Nanobody variants against a bacterial response regulator receiver domain

The surface covered by this nanobody was a largely hydrophobic patch of helices and neighbouring loops, with charged residues around its rim. It belongs to a bacterial response regulator receiver domain-containing protein. All structures and binding effects described here were computed, and none was measured.

Target sequence: MASVLVVDDEFGITEVLDALLTDAGHHVRRAINGRQALELVHEQRPDLILLDMMMPIMDGPTTLKAIRSDPQSASTPVILMSSLPPDKVVKMVDQAFESILTKPFRAKDAIEAINTALTGSA

Starting nanobody: EVQLVESGGGLVQPGGSLTLSCAASGFTVSDAIMAWYRQAPGKKRELVAGIFLDGQTLYMDSVKGRFTISRDNAKNSVYLQMNSLRAEDTAVYYCAALSKESTSPTYWGQGTLVTVSS

Computed backbone of the complex, before any changes:
Amino acid sequence: MASVLVVDDEFGITEVLDALLTDAGHHVRRAINGRQALELVHEQRPDLILLDMMMPIMDGPTTLKAIRSDPQSASTPVILMSSLPPDKVVKMVDQAFESILTKPFRAKDAIEAINTALTGSA
Amino acid sequence: EVQLVESGGGLVQPGGSLTLSCAASGFTVSDAIMAWYRQAPGKKRELVAGIFLDGQTLYMDSVKGRFTISRDNAKNSVYLQMNSLRAEDTAVYYCAALSKESTSPTYWGQGTLVTVSS
């Protein structure tokens, strides 16, 4: 039902998330770093972004800042992904995000986080 | 040190069955997303099946109904039961542990060759 951009430098994780989200009925695009993610956002604004915190070239915090700075994507919901505890992740960013998906994650937690982000928590 | 050791590959006729095993050390398999990938000659490595921490499984369309991924926590192992094998299933099969650390590489086994031929 939604266009989801998955941003993570690890091929295995992005392929698993692509398969999981595609089975759930979403349209998935993948990026391996923040620079590529921004290019894809400029091509077509996704409905939701799953954004890994630690990536080479352009990391998650820098990418989130860029997303929020562009009026076309400033309100796009973002779920952060990290192996770090949520209280540490919160200290790494100054911009708004929907939630944190802690790696490794359960399939149901990923789907639930995405559904919540897309509905805007009515 | 993380290690993944695949076994169980071999030569099998079309319609046959094989069970692949992946013995893990250096971590607990229920603490990772575990997956099987395969790579046929001249092709990209592709996902075959995965099992999440909560035990939920997923399968690519090409193997649904024929392959089953499972996990045995007591043996710290992951398995791929392959039934109704076809020539297009010929590949090197890799066990993978998808990294807990976002900057760490996915851990891969050395691979086990499955050949489906008459």
């Amino acid at each position: 039902m939604a266009s989801v951009l998955v941003v993570d430098d690890e091929f295995g994780i992005t392929e698993v998330l692509d398969a999981l989200l595609t089975d759930a009925g979403h349209h998935v695009r993948r990026a391996i770093n923040g620079r590529q993610a921004l290019e894809l956002v400029h091509e077509q604004r996704p409905d939701l972004i799953l954004l890994d915190m630690m990536m080479p070239i352009m990391d998650g915090p820098t990418t989130l800042k860029a997303i929020r700075s562009d009026p076309q994507s400033a309100s796009t919901p973002v779920i952060l992904m990290s192996s770090l505890p949520p209280d540490k992740v919160v200290k790494m960013v100054d911009q708004a995000f929907e939630s944190i998906l802690t790696k490794p994650f359960r399939a149901k937690d990923a789907i639930e986080a995405i559904n919540t982000a897309l509905t805007g928590s009515a | 040190e993380v290690q993944l050791v695949e076994s169980g590959g071999g030569l099998v006729q079309p319609g046959g069955s094989l069970t692949l095993s992946c013995a893990a050390s250096g971590f607990t398999v229920s603490d990772a997303i575990m997956a099987w990938y395969r790579q046929a000659p001249g092709k990209k490595r592709e996902l075959v099946a995965g099992i999440f921490l909560d035990g939920q499984t997923l399968y690519m369309d090409s193997v649904k109904g024929r392959f089953t991924i499972s996990r045995d926590n007591a043996k710290n192992s992951v398995y791929l039961q392959m039934n109704s094998l076809r020539a297009e299933d010929t590949a090197v099969y890799y066990c993978a542990a998808l990294s807990k650390e976002s900057t760490s590489p996915t851990y891969w086994g050395q691979g086990t060759l499955v050949t489906v031929s008459s």

Numbering runs sequentially along each chain, without an antibody scheme. At the start, the binder's CDR2 and Ile33 of CDR1 covered the target's Pro104 to Ala107 stretch. The target helix bearing Gly12, Val16 and Ala19 met side chains from CDR2, CDR3 and the framework. This nanobody served as the first working design, meaning the best so far, from which each new design was made and against which it was judged.

The first design put asparagine in place of Gln56 in CDR2 and tyrosine in place of Leu98 in CDR3, and was predicted to bind far worse. Gln56 had rested on the target's Ala107, and Leu98 on its Gly12, Ile13 and Val16. The variant could not be placed reliably. A tyrosine ring may be too bulky so near the helix, but the two mutations could not be judged separately.

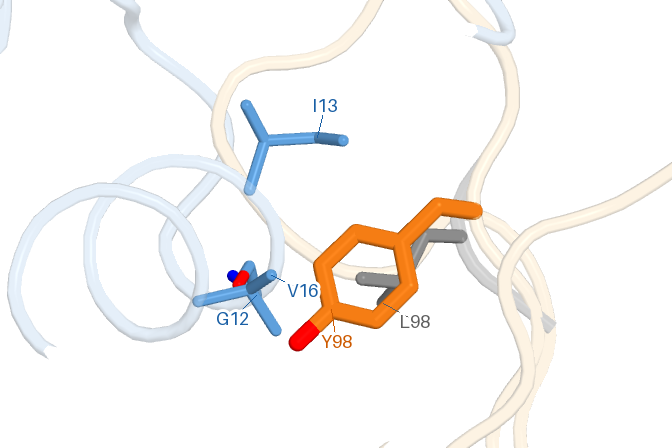
Tyrosine (orange) in place of Leu98 (gray), overlaid on the earlier pose, with target Gly12, Ile13 and Val16 (blue). Each close-up shows one of several predicted models, with close polar atoms joined by dashes; the text goes by what most predictions agree on, which may be fewer bonds.

Isoleucine in place of Gln56, with asparagine in place of Ser102 in CDR3, was predicted to improve binding. Ile56 kept the contact with the target's Ala107, now through a wholly nonpolar side chain. Ser102 had only grazed the target, whereas Asn102 hydrogen-bonded to its Asp52 and Lys103 and lay against its Met54. An amide can both donate and accept hydrogen bonds, which suits such partners. Either mutation could have supplied the gain, and both entered the working design.

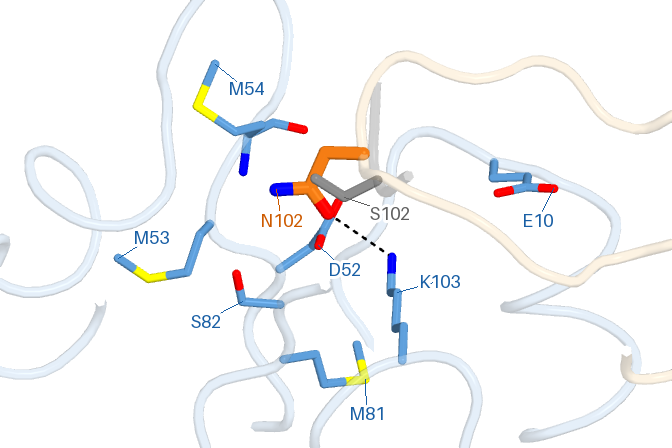
Asparagine in place of Ser102, near target Asp52, Met54 and Lys103.

Arginine in place of Ile33 in CDR1 was expected to hurt badly. The isoleucine had sat against the ring of the target's Phe105, and with arginine no dependable complex emerged. A long, charged side chain probably fitted poorly into that hydrophobic contact.

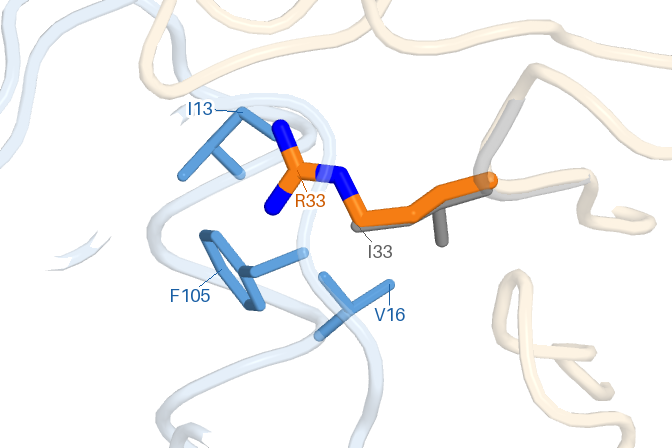
Arginine in place of Ile33, overlaid on the earlier pose, with target Ile13, Val16 and Phe105.

With tyrosine in place of Asp54 in CDR2, the design underperformed severely in silico. The aspartate had nestled against the target's Arg106 and Ala107 and hydrogen-bonded to the backbone of Ala107 and Lys108. A small carboxylate suits the exposed backbone amides at the start of a helix. Tyrosine presumably could not take that role, though its pose was too uncertain to inspect.

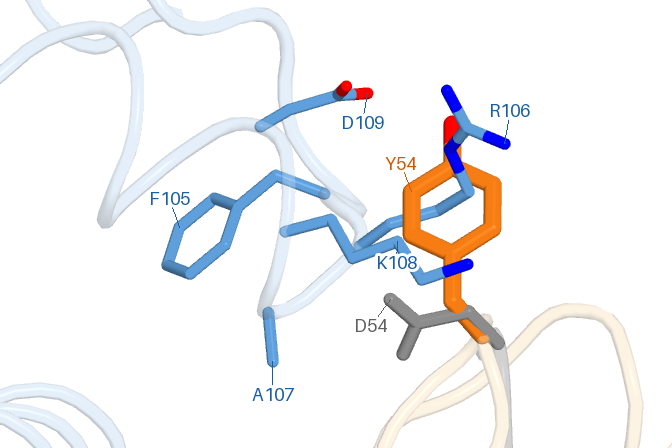
Tyrosine in place of Asp54, overlaid on the earlier pose, with target Arg106, Ala107 and Lys108.

Methionine in place of Phe52 in CDR2 left predicted binding about the same and was not kept. The ring had touched the target's Val16, Leu20, Phe105 and Ala107, and methionine reached all but Leu20. Elsewhere, the binder's Tyr37 and Arg45 gained contact with the target's Phe11, while its Asn102 lost the bond to the target's Lys103. A long, flexible hydrophobe seemed an adequate substitute for the ring.

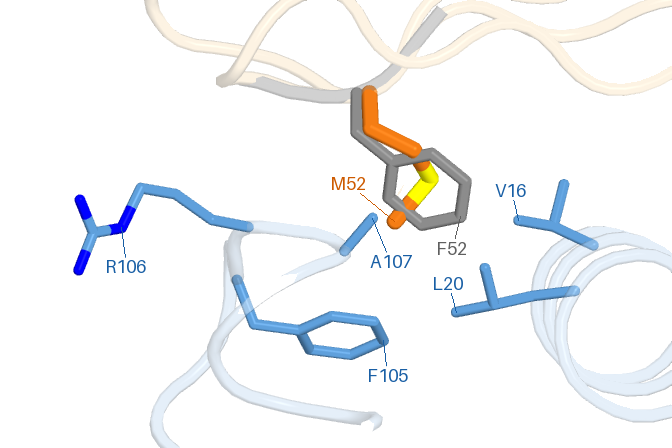
Methionine in place of Phe52, among target Val16, Leu20, Phe105 and Ala107.

Asparagine in place of Glu101 in CDR3 made little difference in silico, and the working design stood. The glutamate's contact with the target's Ser83 faded to a light touch, and the binder's Asn102 again lost its bond to the target's Lys103. Neither interaction appeared to contribute much.

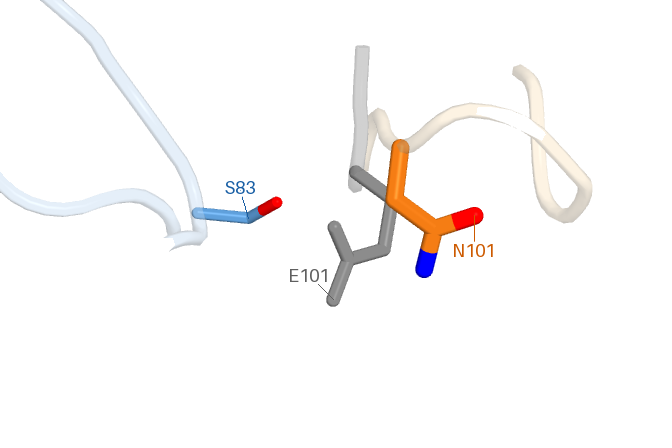
Asparagine in place of Glu101, beside target Ser83.

Glycine in place of Pro105 in CDR3 was predicted to strengthen binding. Proline had scarcely reached the target's Glu10, but the glycine backbone hydrogen-bonded to it. Glycine has the amide hydrogen that proline lacks and much more freedom, which may have let the loop settle. The binder's Ser99 also came against the target's Pro104, while Asn102 let go of the target's Met54 and Lys103. Gly105 was carried forward.

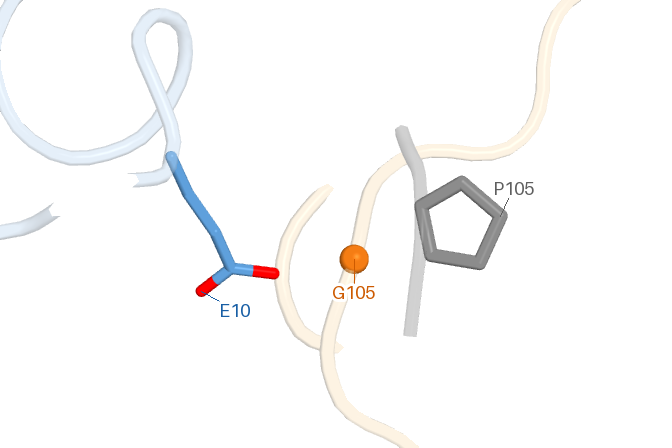
Glycine in place of Pro105, beside target Glu10.

A design with tyrosine in place of Leu53 in CDR2 and threonine in place of Leu98 was predicted to bind much worse. Leu53 had spanned the target's Pro104, Phe105 and Arg106, and tyrosine lost Arg106. Thr98 still touched the target's Gly12 but traded Val16 for Glu10. The disturbance spread: the binder's Ile33 moved off the target's Phe105, and Asp54 lost its bond to the backbone of the target's Lys108. The cost could not be assigned to either mutation alone.

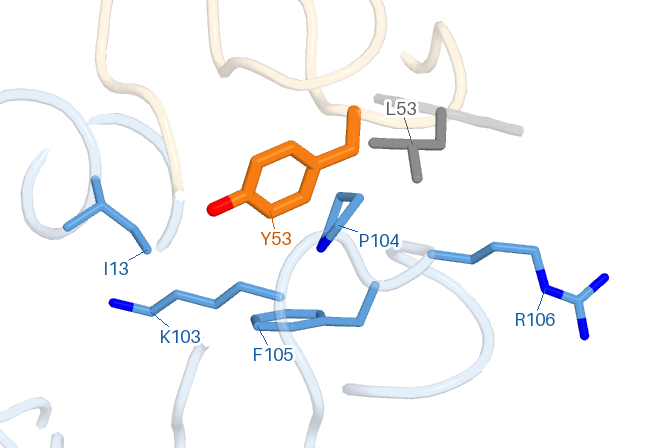
Tyrosine in place of Leu53, with target Ile13 and Lys103 through Arg106.

Phenylalanine in place of Leu53, made alone, was predicted to impair binding greatly. Where leucine had fitted along the target's Pro104 to Arg106 loop, the variant found no convincing placement. Since phenylalanine is also hydrophobic, size or shape was the likelier problem.

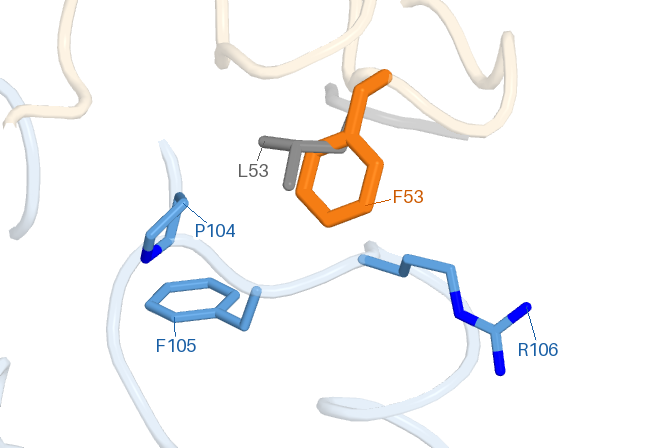
Phenylalanine in place of Leu53, with target Pro104, Phe105 and Arg106.

Tyrosine in place of Leu53, paired with isoleucine in place of Ser99 in CDR3, underperformed by a wide margin in silico. Tyr53 merely brushed the target's Arg106, and Ile99 made no lasting contact where serine had met the target's Pro104. The binder's Ile33 again left the target's Phe105, and its Tyr37 lost a hydrogen bond to the target's Glu15. This fitted a poor tolerance for rings at position 53, although Ile99 may have added to the cost.

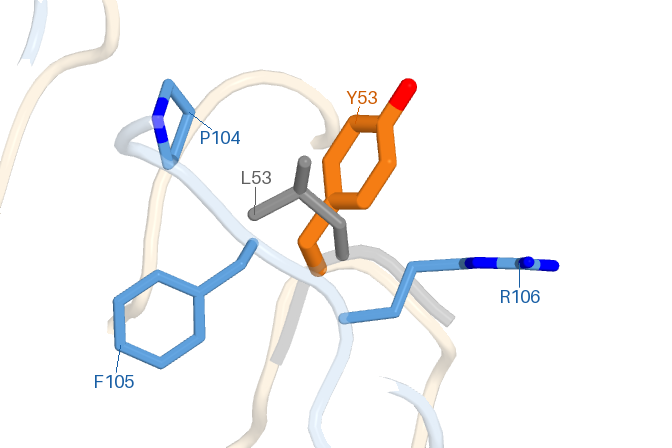
Tyrosine in place of Leu53, with target Pro104, Phe105 and Arg106.

Tyrosine in place of Phe52 was predicted to weaken binding. It kept the ring's partners and even added a hydrogen bond to the backbone of the target's Val16, but the binder's Leu47 and Leu98 both lost contact with that valine. Accommodating a hydroxyl in this nonpolar spot may have cost more than the bond returned.

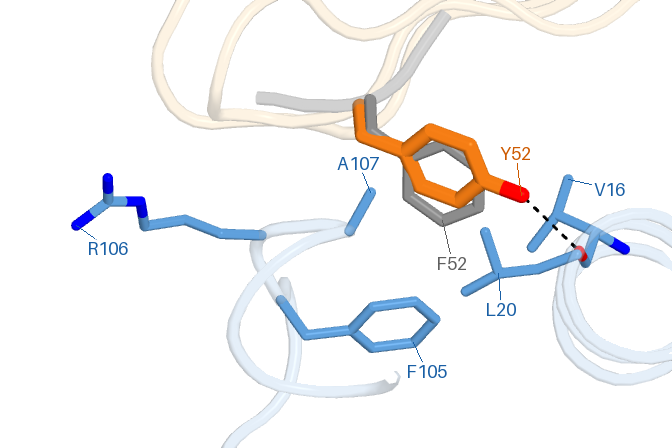
Tyrosine in place of Phe52, among target Val16, Leu20, Phe105 and Ala107.

Leucine in place of Phe52 was expected to hurt. Like methionine, it retained the target's Val16, Phe105 and Ala107 and lost Leu20, so that loss alone did not explain the result. Here the binder's Leu98 also came away from the target's Val16. Perhaps the shorter, branched leucine filled the space less well than phenylalanine or methionine.

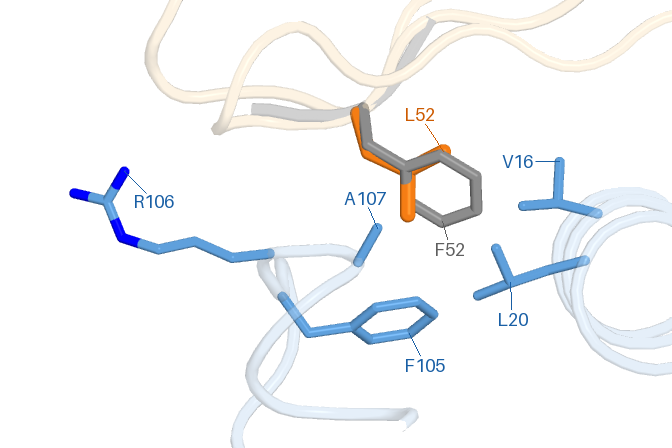
Leucine in place of Phe52, among target Val16, Leu20, Phe105 and Ala107.

With asparagine in place of Leu98, the nanobody was predicted to bind worse. Leucine had covered the target's Gly12 and Val16, whereas asparagine only skimmed Ile13, Lys103 and Pro104. In the same binder loop, Ser99 parted from the target's Pro104 and Gly105 from the target's Glu10. A polar amide was probably a poor match for this nonpolar helix face.

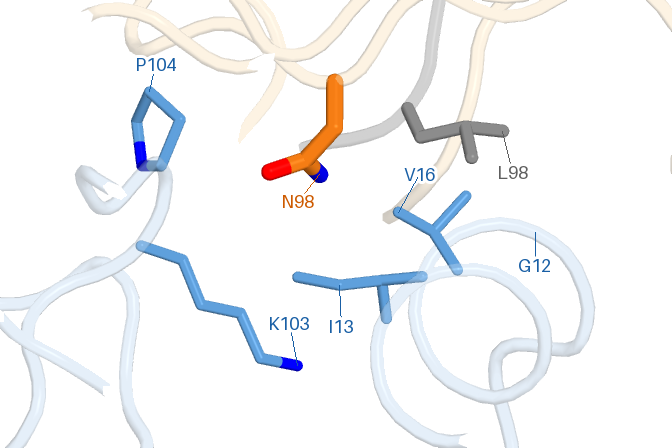
Asparagine in place of Leu98, near target Gly12, Ile13, Val16 and Pro104.

Asparagine in place of Leu53 underperformed in silico. It held on to the target's Arg106 but gave up Pro104 and Phe105. Taken with the aromatic variants, this suggested that the position needed both nonpolar character and roughly the size of leucine.

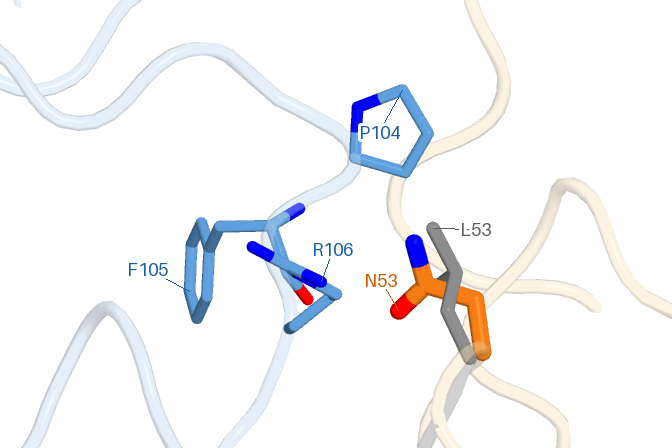
Asparagine in place of Leu53, with target Pro104, Phe105 and Arg106.

Tyrosine in place of Asp54, together with tyrosine in place of Thr106 in CDR3, was predicted to weaken binding sharply. Thr106 had been only marginally in contact with the target's Glu10, while Asp54 had bonded to the target backbone. No trustworthy pose resulted. Tyr54 had been enough for a similar outcome earlier, so little could be learned about Tyr106.

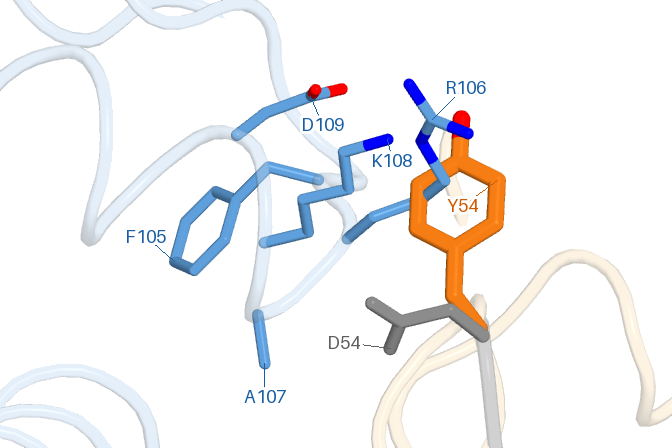
Tyrosine in place of Asp54, overlaid on the earlier pose, with target Phe105 through Asp109.

Tryptophan in place of Gly105 was predicted to impair binding. It preserved the backbone bond to the target's Glu10 and laid its side chain over Glu10, Gly12 and Ile13. However, the binder's Tyr37 switched its hydrogen bond from the target's Glu15 to the Gly12 backbone, and Ser99 lost the target's Pro104. The added bulk may have shifted the fit enough to outweigh the extra contact.

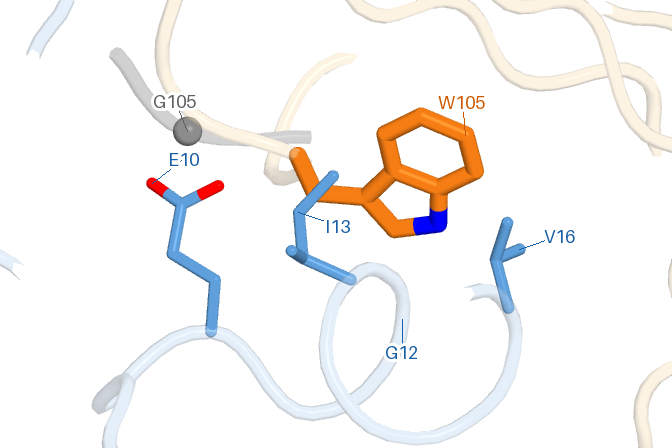
Tryptophan in place of Gly105, with target Glu10, Gly12, Ile13 and Val16.

Aspartate in place of Ser104 in CDR3 was expected neither to help nor to hurt, and was left out. Serine had lain just within reach of the target's Glu10. Aspartate gained a hydrogen bond to the target's Ser83 but brought its negative charge near that glutamate, and the two effects plausibly cancelled.

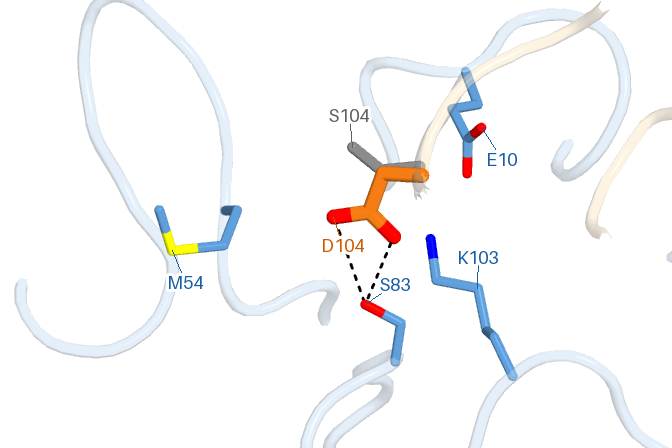
Aspartate in place of Ser104, near target Glu10 and Ser83.

Valine in place of Leu58 in CDR2 outperformed the working design in silico and was kept. Leucine had touched the target's Val16 and Ala19, while valine sat against Ala19 and Leu20. The compact, branched side chain may have fitted this part of the helix more snugly, though the exchange of partners did not by itself explain the gain.

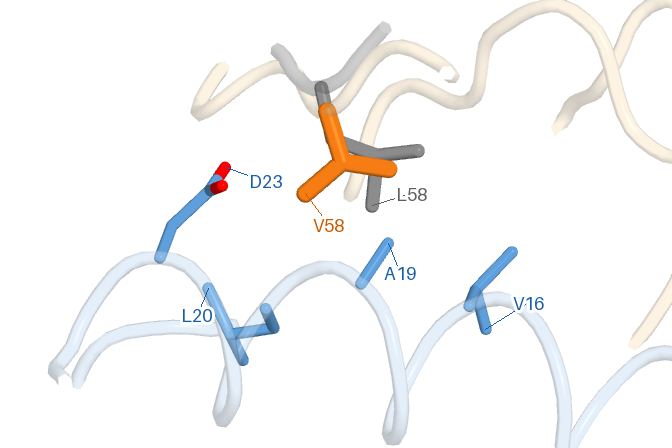
Valine in place of Leu58, with target Val16, Ala19, Leu20 and Asp23.

The best design overall thus carried Ile56, Val58, Asn102 and Gly105. It was predicted to bind far better than the starting nanobody, and its confidently modelled interface included a salt bridge from framework Lys64 to the target's Asp23.

Final nanobody: EVQLVESGGGLVQPGGSLTLSCAASGFTVSDAIMAWYRQAPGKKRELVAGIFLDGITVYMDSVKGRFTISRDNAKNSVYLQMNSLRAEDTAVYYCAALSKENTSGTYWGQGTLVTVSS

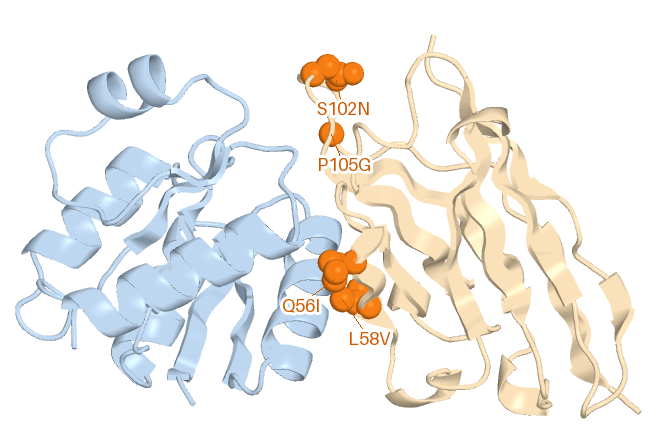
The whole final complex, with the target pale blue, the binder pale orange and the side chains that differ from the start as orange spheres.

For this target, the predictions favored closely fitted hydrophobic side chains over its Val16, Leu20 and Phe105. On the binder, that meant isoleucine at 33, phenylalanine or methionine at 52, leucine at 53 and 98, and valine at 58. Around that core they favored aspartate at 54, bonded to the backbone of the target's Ala107 and Lys108, and flexible glycine at 105. The binder's Ile56 and Asn102 were supported only as a pair, and Asn102 was not among the final contacts, while positions 101 and 104 tolerated the polar mutations tried. The predictions argued against arginine at 33, tyrosine or leucine at 52, polar replacements for the leucines at 53 and 98, and aromatic rings at 53, 54 or 105. An extra hydrogen bond or a larger side chain brought no predicted benefit where it displaced neighbouring hydrophobic contacts.